The target is a GNAT family acetyltransferase from Listeria grayi, possibly a single domain of it.

Target sequence: MEFREAANKIYVVNDSGETIGTASLSFPKPDIFTIDSVVVVEAARGRGLAAKLVELSVIRAIREEKKIVPVCSYAVAQFEKRTDYQLVEAAHL

Starting nanobody (VHH), numbered sequentially along the chain: QVQLQESGGGLVQAGGSLRLSCAASGNIVSTKHYGWYRQAPGKEREFVAAILSSGITAYADSVKGRFTISRDNAKNTVYLQMNSLKPEDTAVYYCASLMRGYWGQGTQVTVSS

In silico complex, binder last:
């Protein structure tokens, strides 16, 4: 498995290069992005991939000196339970 | 109040290594996340590396694979191991408490060609 970044997403591919999980991002302002969805294919669920995709989004925000507004319910829940993610959480757009 | 004190800067030849230290003191209980920033003359301060209380690390693309951030919680000290140094790494390096806004005074790193 390999995690990759693109302009508007962070995603994970299996050994065959097929995408099995994606965190979709939007950049409404220069210093803020949103996590709009986190989706993992059914066959790949239960391996912690969704949580890792949110973690990688946090790492990206730190690296790019941006803040995150979590939008989708999974991302909201991750930011509620992980106090270290408060470093990059924005209250609103 | 939190005080951050950097040390370990100096003059080094390209390809060399330095280890910076940042000692934190004062009311540090709520200061959980640390970072390194740098500023070259005439340029804006830029992010170098961060370490969160959870152990998560982040790096600027320009230093990935060459620099390593670490921490020693028993000593309240954060380190930046800088390997394969380039003249472009010449800057004043600042330690910062993330979220809390405390900054050290900076330590000069000069990489000669």
């Amino acid at each position: 498995m390999e995690f990759r970044e693109a302009a508007n997403k962070i995603y994970v591919v299996n050994d065959s290069g097929e995408t099995i999980g994606t965190a979709s991002l939007s950049f409404p302002k220069p210093d803020i992005f949103t996590i709009d969805s986190v989706v993992v294919v059914e066959a790949a669920r239960g391996r912690g991939l969704a949580a890792k995709l949110v973690e990688l989004s946090v790492i990206r925000a730190i690296r790019e000196e941006k803040k995150i507004v979590p939008v989708c319910s999974y991302a909201v829940a991750q930011f509620e339970k992980r106090t270290d993610y408060q470093l990059v959480e924005a209250a609103h757009l | 109040q939190v005080q951050l004190q950097e040390s370990g800067g100096g003059l080094v030849q390209a390809g060399g290594s330095l280890r910076l230290s940042c000692a934190a003191s004062g009311n540090i209980v709520s200061t959980k996340h640390y970072g390194w920033y740098r500023q070259a003359p005439g340029k804006e301060r830029e992010f170098v590396a961060a370490i969160l209380s959870s152990g998560i690390t982040a790096y600027a693309d320009s230093v990935k694979g060459r620099f390593t951030i670490s921490r020693d919680n028993a000593k309240n000290t954060v380190y930046l191991q800088m390997n394969s140094l380039k003249p472009e790494d010449t800057a004043v390096y600042y330690c910062a408490s993330l979220m809390r806004g405390y900054w050290g005074q900076g330590t000069q790193v000069t990489v000669s060609s």

All structures and changes in binding described here were predicted by computation, and none was measured.

## Trial 1: K32L+H33L

The CDR1 mutations K32L+H33L gave a far poorer predicted binder than the starting design. Binder K32 had made no persistent contact with the target, whereas its neighbour H33 had rested against target D84 and L87. The variant could not be placed on the target with confidence, so neither leucine could be assigned contacts. Replacing two adjacent polar side chains with hydrophobic ones may have changed how the loop presented itself, but the effects of the two mutations could not be separated. The starting design remained the running best.

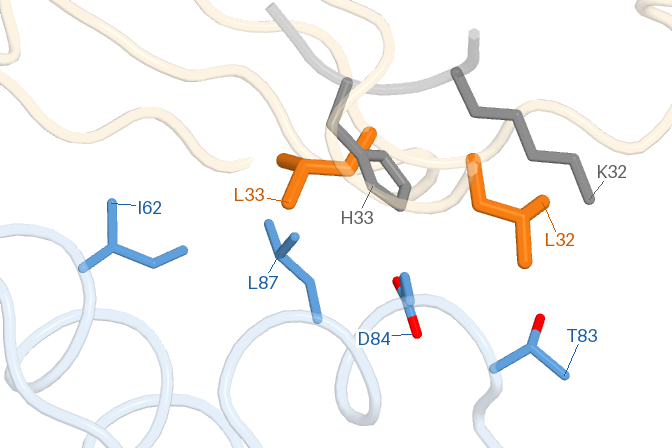
K32L+H33L near target I62, T83, D84 and L87, with old side chains in gray, new ones in orange and target residues in blue. Throughout, dashed lines are the polar contacts of just the one model drawn; the text goes by what most predictions agree on, which may be fewer bonds.

## Trial 2: A58V+L98N

With A58V in CDR2 and L98N in CDR3, the modelled interface improved. Binder A58 had reached only target I62, while the larger valine met I59, I62 and R63, neighbours on one helix. A branched hydrophobic side chain plausibly covered this isoleucine-rich surface better than a methyl group. At binder position 98, asparagine kept the contact that leucine had made with target L87.

Elsewhere, binder K32 and M99 gained contacts with target L87 and V88, respectively, and binder H33 lost its contact with target D84. A potentially repulsive approach of binder K64 to target R63 also disappeared. Neither mutation could be credited alone, and both were carried forward.

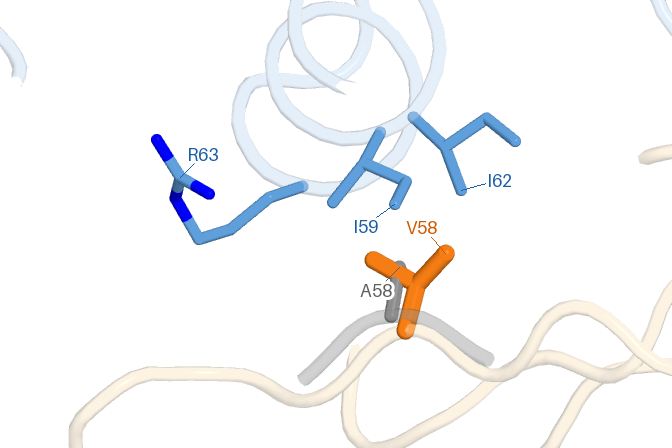
A58V beside target I59, I62 and R63.

## Trial 3: L52F

L52F, in CDR2, was expected to reduce affinity sharply relative to the running best. Binder L52 had touched both I62 and D84 of the target, bridging two helical segments. With phenylalanine there, no reliable binding arrangement emerged. The rigid ring may have been hard to accommodate in this version of the interface, although no specific clash could be identified. Leucine was retained.

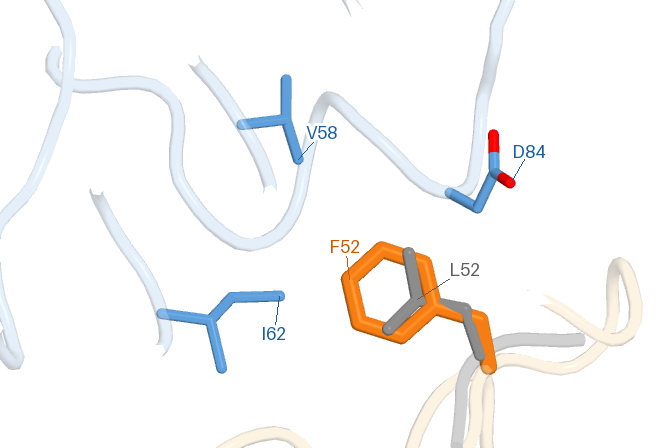
L52F with target V58, I62 and D84.

## Trial 4: M99L

The CDR3 mutation M99L produced a better predicted binder. In the running best, binder M99 had lain against target V88. Leucine instead contacted target I62 and L87, and its compact, branched shape probably suited the hydrophobic surface these residues formed. Binder H33 and S54 also regained close contact with target D84, while binder K32 lost contact with target L87. M99L joined A58V+L98N in the running best.

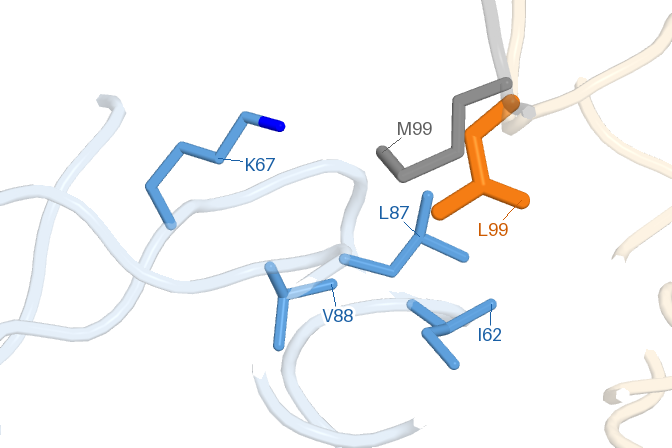
M99L among target I62, K67, L87 and V88.

## Trial 5: I56T

The modelled interface deteriorated greatly with I56T in CDR2. Binder I56 had lain along target E55 and I59, one helical turn apart, and the threonine variant had no dependable placement on the target. Threonine keeps the branching of isoleucine but is shorter and carries a hydroxyl group. The result suggested that this site needed nonpolar bulk to cover target I59 and the aliphatic part of E55. The mutation was not kept.

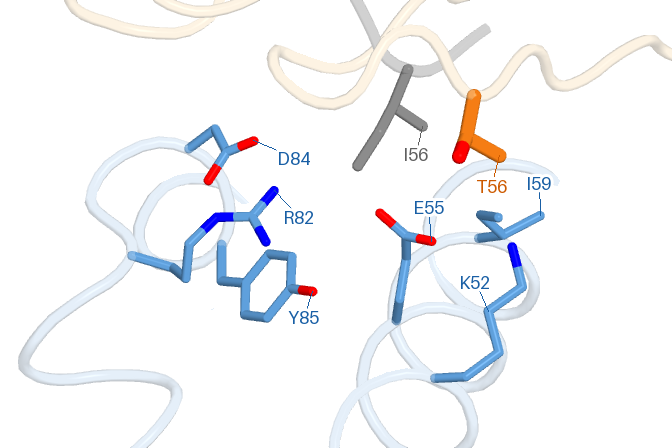
I56T with target K52, E55, I59, R82, D84 and Y85.

## Trial 6: S53M+S54R

S53M+S54R, both in CDR2, made a much poorer predicted binder. Binder S53 had only grazed target D84, whereas S54 had sat against it and formed a hydrogen bond. Methionine at position 53 made fuller contact with D84, but arginine at 54 found no stable partner. Binder L52 also lost D84, although binder K32 gained a hydrogen bond to target T83 and contacts with D84 and L87.

Placing a positive charge near the aspartate thus yielded no salt bridge. Arginine may have been too long for a site that serine could reach directly, though the methionine could also have contributed to the loss. Both serines were retained.

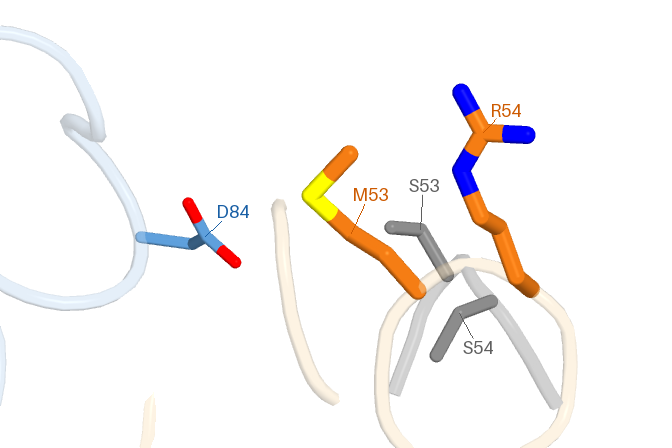
S53M+S54R near target D84, with the earlier binder superimposed on the new pose.

## Trial 7: L52F

L52F, now tested in the design carrying M99L, was again expected to reduce affinity severely. Binder L52 had still bridged target I62 and D84, and substituting the ring once more left the complex without a credible pose. The change in CDR3 had evidently not made phenylalanine easier to accommodate. The running best was unchanged.

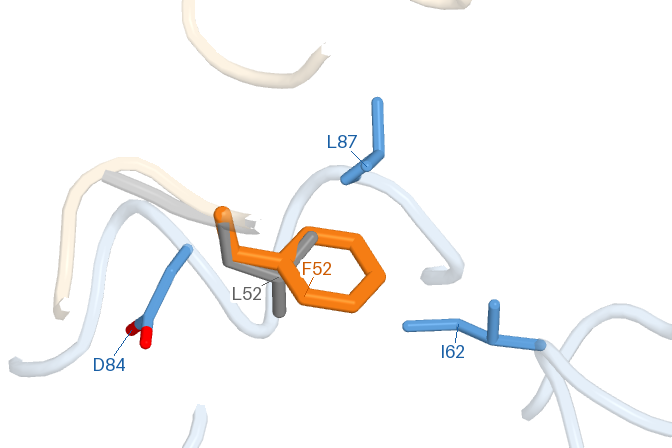
L52F near target I62, D84 and L87, with the variant superimposed on the earlier design's pose.

## Trial 8: L99F

Introducing L99F in CDR3 gave a poorer predicted binder. Phenylalanine preserved the contacts of binder L99 with target I62 and L87 and extended to V88. Binder K32 regained target L87, while binder S54 sat less closely against target D84. The larger side chain therefore touched more of the target without benefit, perhaps because it shifted the neighbouring loops out of their best fit. Leucine stayed at position 99.

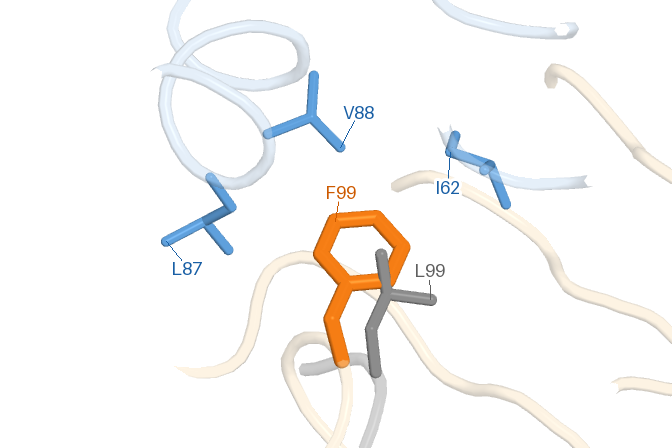
L99F beside target I62, L87 and V88.

## Trial 9: L52M

L52M left predicted affinity essentially unchanged. Methionine at this CDR2 position contacted target I62 and D84, as leucine had, consistent with a flexible hydrophobic side chain of similar size filling the same space. Binder K32 gained a hydrogen bond to target T83 and contacts with D84 and L87, while binder S54 lost some of its contact with D84. These shifts brought no net advantage, and the running best kept L52.

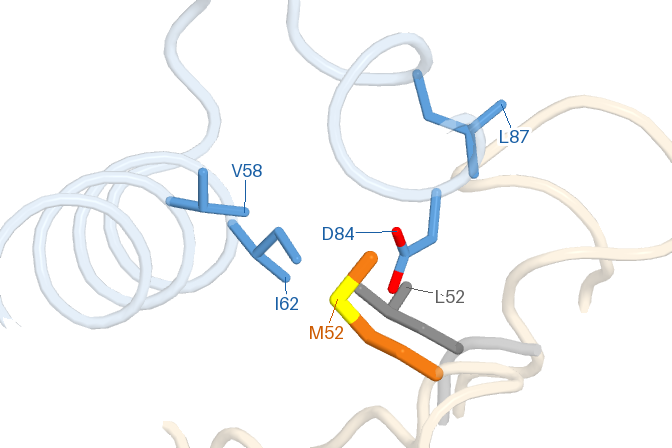
L52M with target V58, I62, D84 and L87.

## Trial 10: S53P+L99R

Combining S53P in CDR2 with L99R in CDR3 caused the modelled interface to deteriorate markedly. Binder S53 had been marginal to target D84, while L99 had covered target I62 and L87. How the variant would sit on the target was uncertain. Arginine would bring a charge onto a hydrophobic patch, and proline could restrict the CDR2 backbone next to the hydrogen-bonding S54. Either might have been responsible, and neither was carried forward.

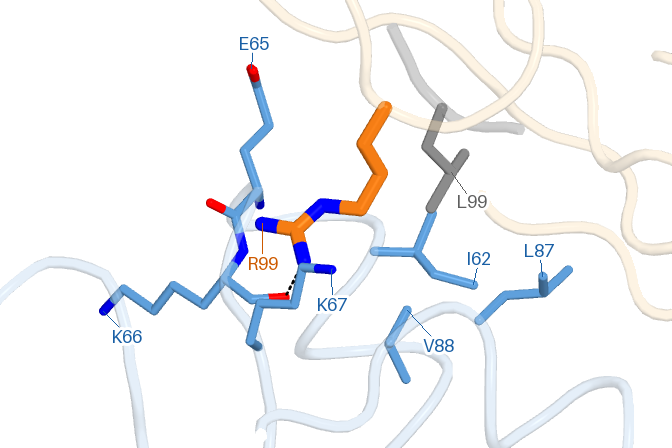
L99R among target I62, E65, K66, K67, L87 and V88.

## Trial 11: L52E+L99P

A large reduction in affinity was expected from L52E+L99P. These CDR2 and CDR3 leucines had both contacted target I62, with L52 also reaching D84 and L99 reaching L87. No trustworthy complex was obtained for the variant. Glutamate would place a negative charge beside both an isoleucine and an aspartate of the target, while proline would shorten the reach of position 99 and constrain its loop. Their separate costs were unresolved, and both leucines were kept.

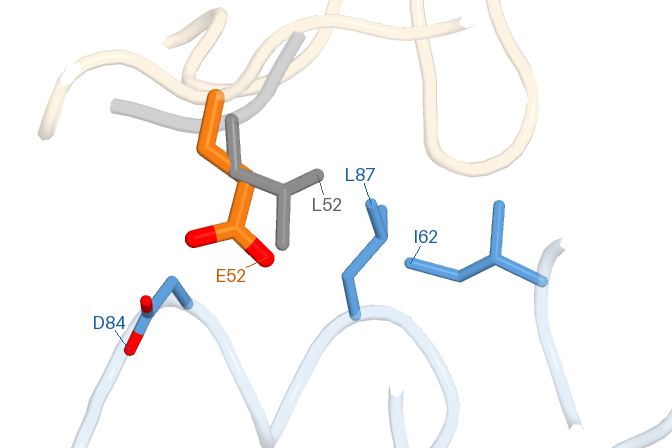
L52E near target I62, D84 and L87, with the variant superimposed on the earlier design's pose.

## Trial 12: I28T+H33L

The CDR1 pair I28T+H33L was expected to enhance affinity. Binder position 28 had no lasting target contact as either isoleucine or threonine. At position 33, histidine had touched target D84 and L87, whereas leucine touched I62 and L87, joining binder L99 on that hydrophobic patch. Binder K32 gained contacts with target D84 and L87, and binder S54 became less closely apposed to D84 but kept its hydrogen bond.

The contacts pointed to H33L as the likelier contributor, although an indirect effect of I28T could not be excluded. H33L had also been part of trial 1, so its value may have depended on retaining K32 or on the other mutations now present. I28T+H33L entered the running best.

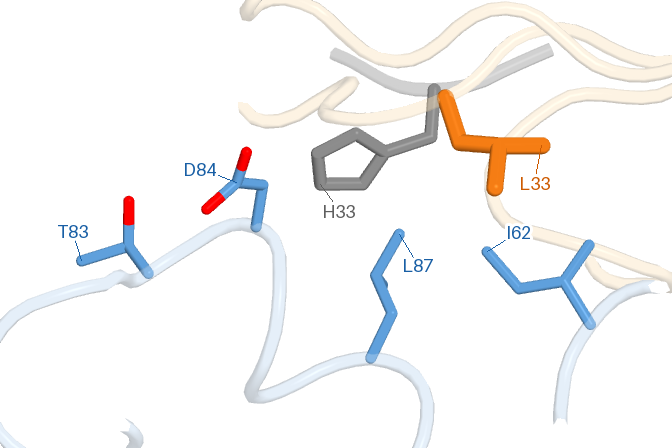
H33L with target I62, T83, D84 and L87.

## Trial 13: K32N+S53G

K32N in CDR1 together with S53G in CDR2 yielded a far poorer predicted binder. Binder K32 had lain against target D84 and L87, but the shorter asparagine only brushed L87. Glycine at 53, like serine, made only glancing contact with target D84. The disturbance extended to CDR3, where binder N98 lost target L87, and binder L99 left I62 and L87 for K67 on a target strand. Losing the long lysine side chain, loosening CDR2 with glycine, or both may have shifted the binder off the hydrophobic patch. The pair was discarded.

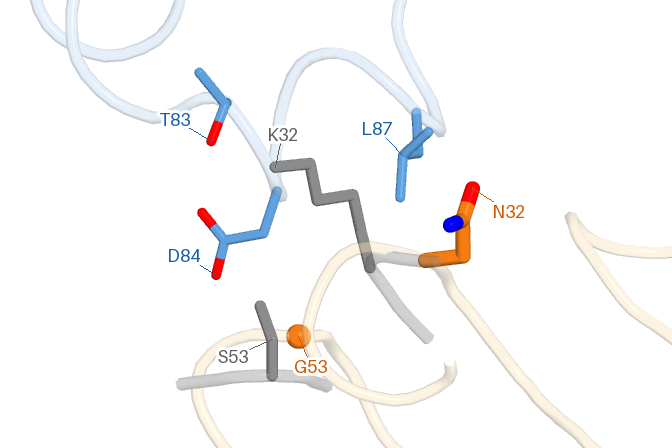
K32N+S53G near target T83, D84 and L87.

## Trial 14: V29S+L52F

With V29S in CDR1 and L52F in CDR2, predicted binding was about level with that of the running best. Neither valine nor serine at binder position 29 engaged the target consistently. Phenylalanine at 52 now adopted the contacts of leucine with target I62 and D84. Binder K32 gained target T83, but binder L33 lost I62 and binder S54 lost its hydrogen bond to D84.

Compared with trials 3 and 7, this suggested that tolerance of the ring depended on the CDR1 sequence, which now differed at positions 28, 29 and 33. The contacts did not explain why the losses cost so little. Neither mutation was adopted.

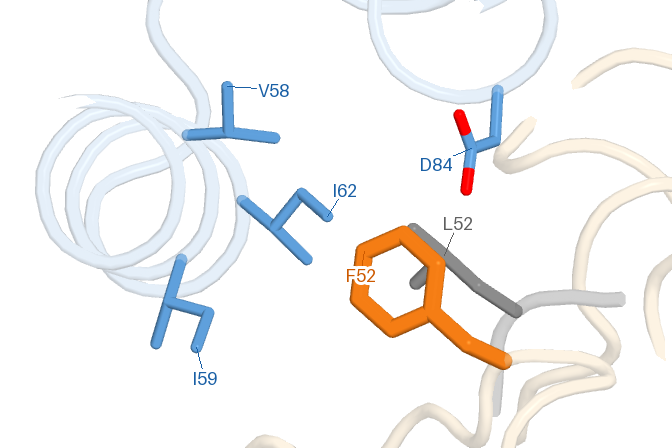
L52F with target V58, I59, I62 and D84.

## Trial 15: V58D

V58D in CDR2 was expected to reduce affinity drastically. Binder V58 had contacted target I59, I62 and R63, and the aspartate variant could not be positioned reliably. Although R63 offered a possible charge partner, burying a carboxylate against the isoleucines probably cost more than such a pairing could return. Valine was retained.

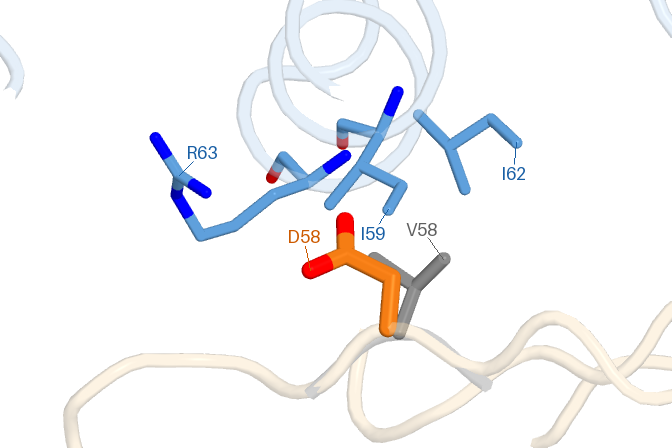
V58D near target I59, I62 and R63, with the variant superimposed on the earlier design's pose.

## Trial 16: K32L+L52F

The modelled interface deteriorated with K32L in CDR1 plus L52F in CDR2. Leucine at binder position 32 kept the contacts of lysine with target D84 and L87 and added T83, while phenylalanine at 52 still met target I62 and D84. However, binder L33 lost both I62 and L87, and the hydrogen bond from binder S54 to target D84 was absent. That bond and the L33 contact with I62 had also disappeared in trial 14, suggesting that the ring displaced its neighbours. K32L may have added to the disruption, but it was not tested alone. The running best was unchanged.

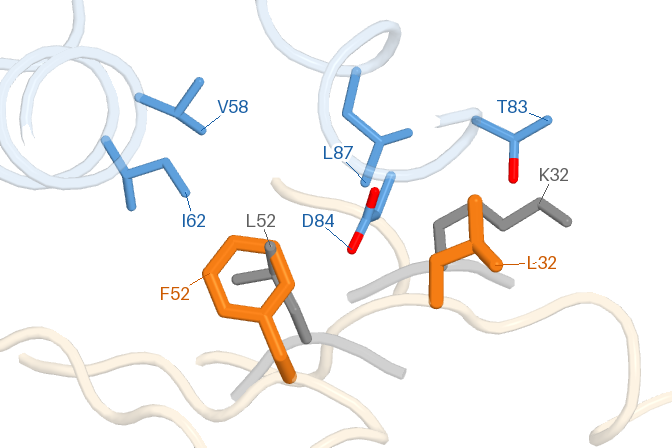
K32L+L52F with target V58, I62, T83, D84 and L87.

## Final design and target preferences

The best design overall came from trial 12 and carried I28T+H33L+A58V+L98N+M99L. It was a far better predicted binder than the starting nanobody, and its interface was modelled with confidence.

Final sequence: QVQLQESGGGLVQAGGSLRLSCAASGNTVSTKLYGWYRQAPGKEREFVAAILSSGITVYADSVKGRFTISRDNAKNTVYLQMNSLKPEDTAVYYCASNLRGYWGQGTQVTVSS

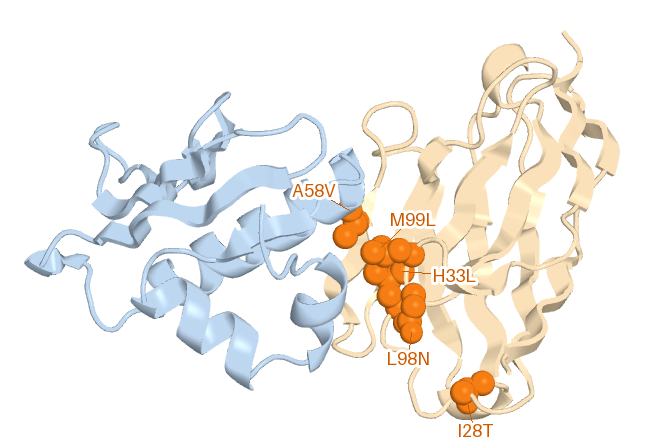
The whole final complex, with the target in pale blue, the binder in pale orange and side chains that differ from the start as orange spheres.

The predictions favored medium-sized aliphatic side chains over the helical surface formed by target I59, I62 and L87. Binder L33 and L99 shared I62 and L87, L52 bridged I62 and D84, and I56 and V58 followed the helix from E55 to R63. Methionine served about as well as leucine at binder position 52, but less well at 99. Framework F47 of the binder lay against target I62, R63 and E65 and was never varied.

Around this core, the favored design kept polar residues. Binder K32 lay along target D84 and L87, N98 touched L87, S54 hydrogen-bonded to D84, and R100 formed a salt bridge with E65 in a target loop. Their individual contributions were not isolated, and the S54 bond was lost in one variant at no net predicted cost.

The predictions argued against threonine at binder position 56, aspartate at 58 and phenylalanine at 99, while phenylalanine at 52 was neutral at best. Variants with charge or proline at 52 or 99, or with replacements of K32, S53 or S54, also fared worse, although these were only tested in pairs. Overall, the models favored a close aliphatic fit to the target's hydrophobic patch over added bulk or charge.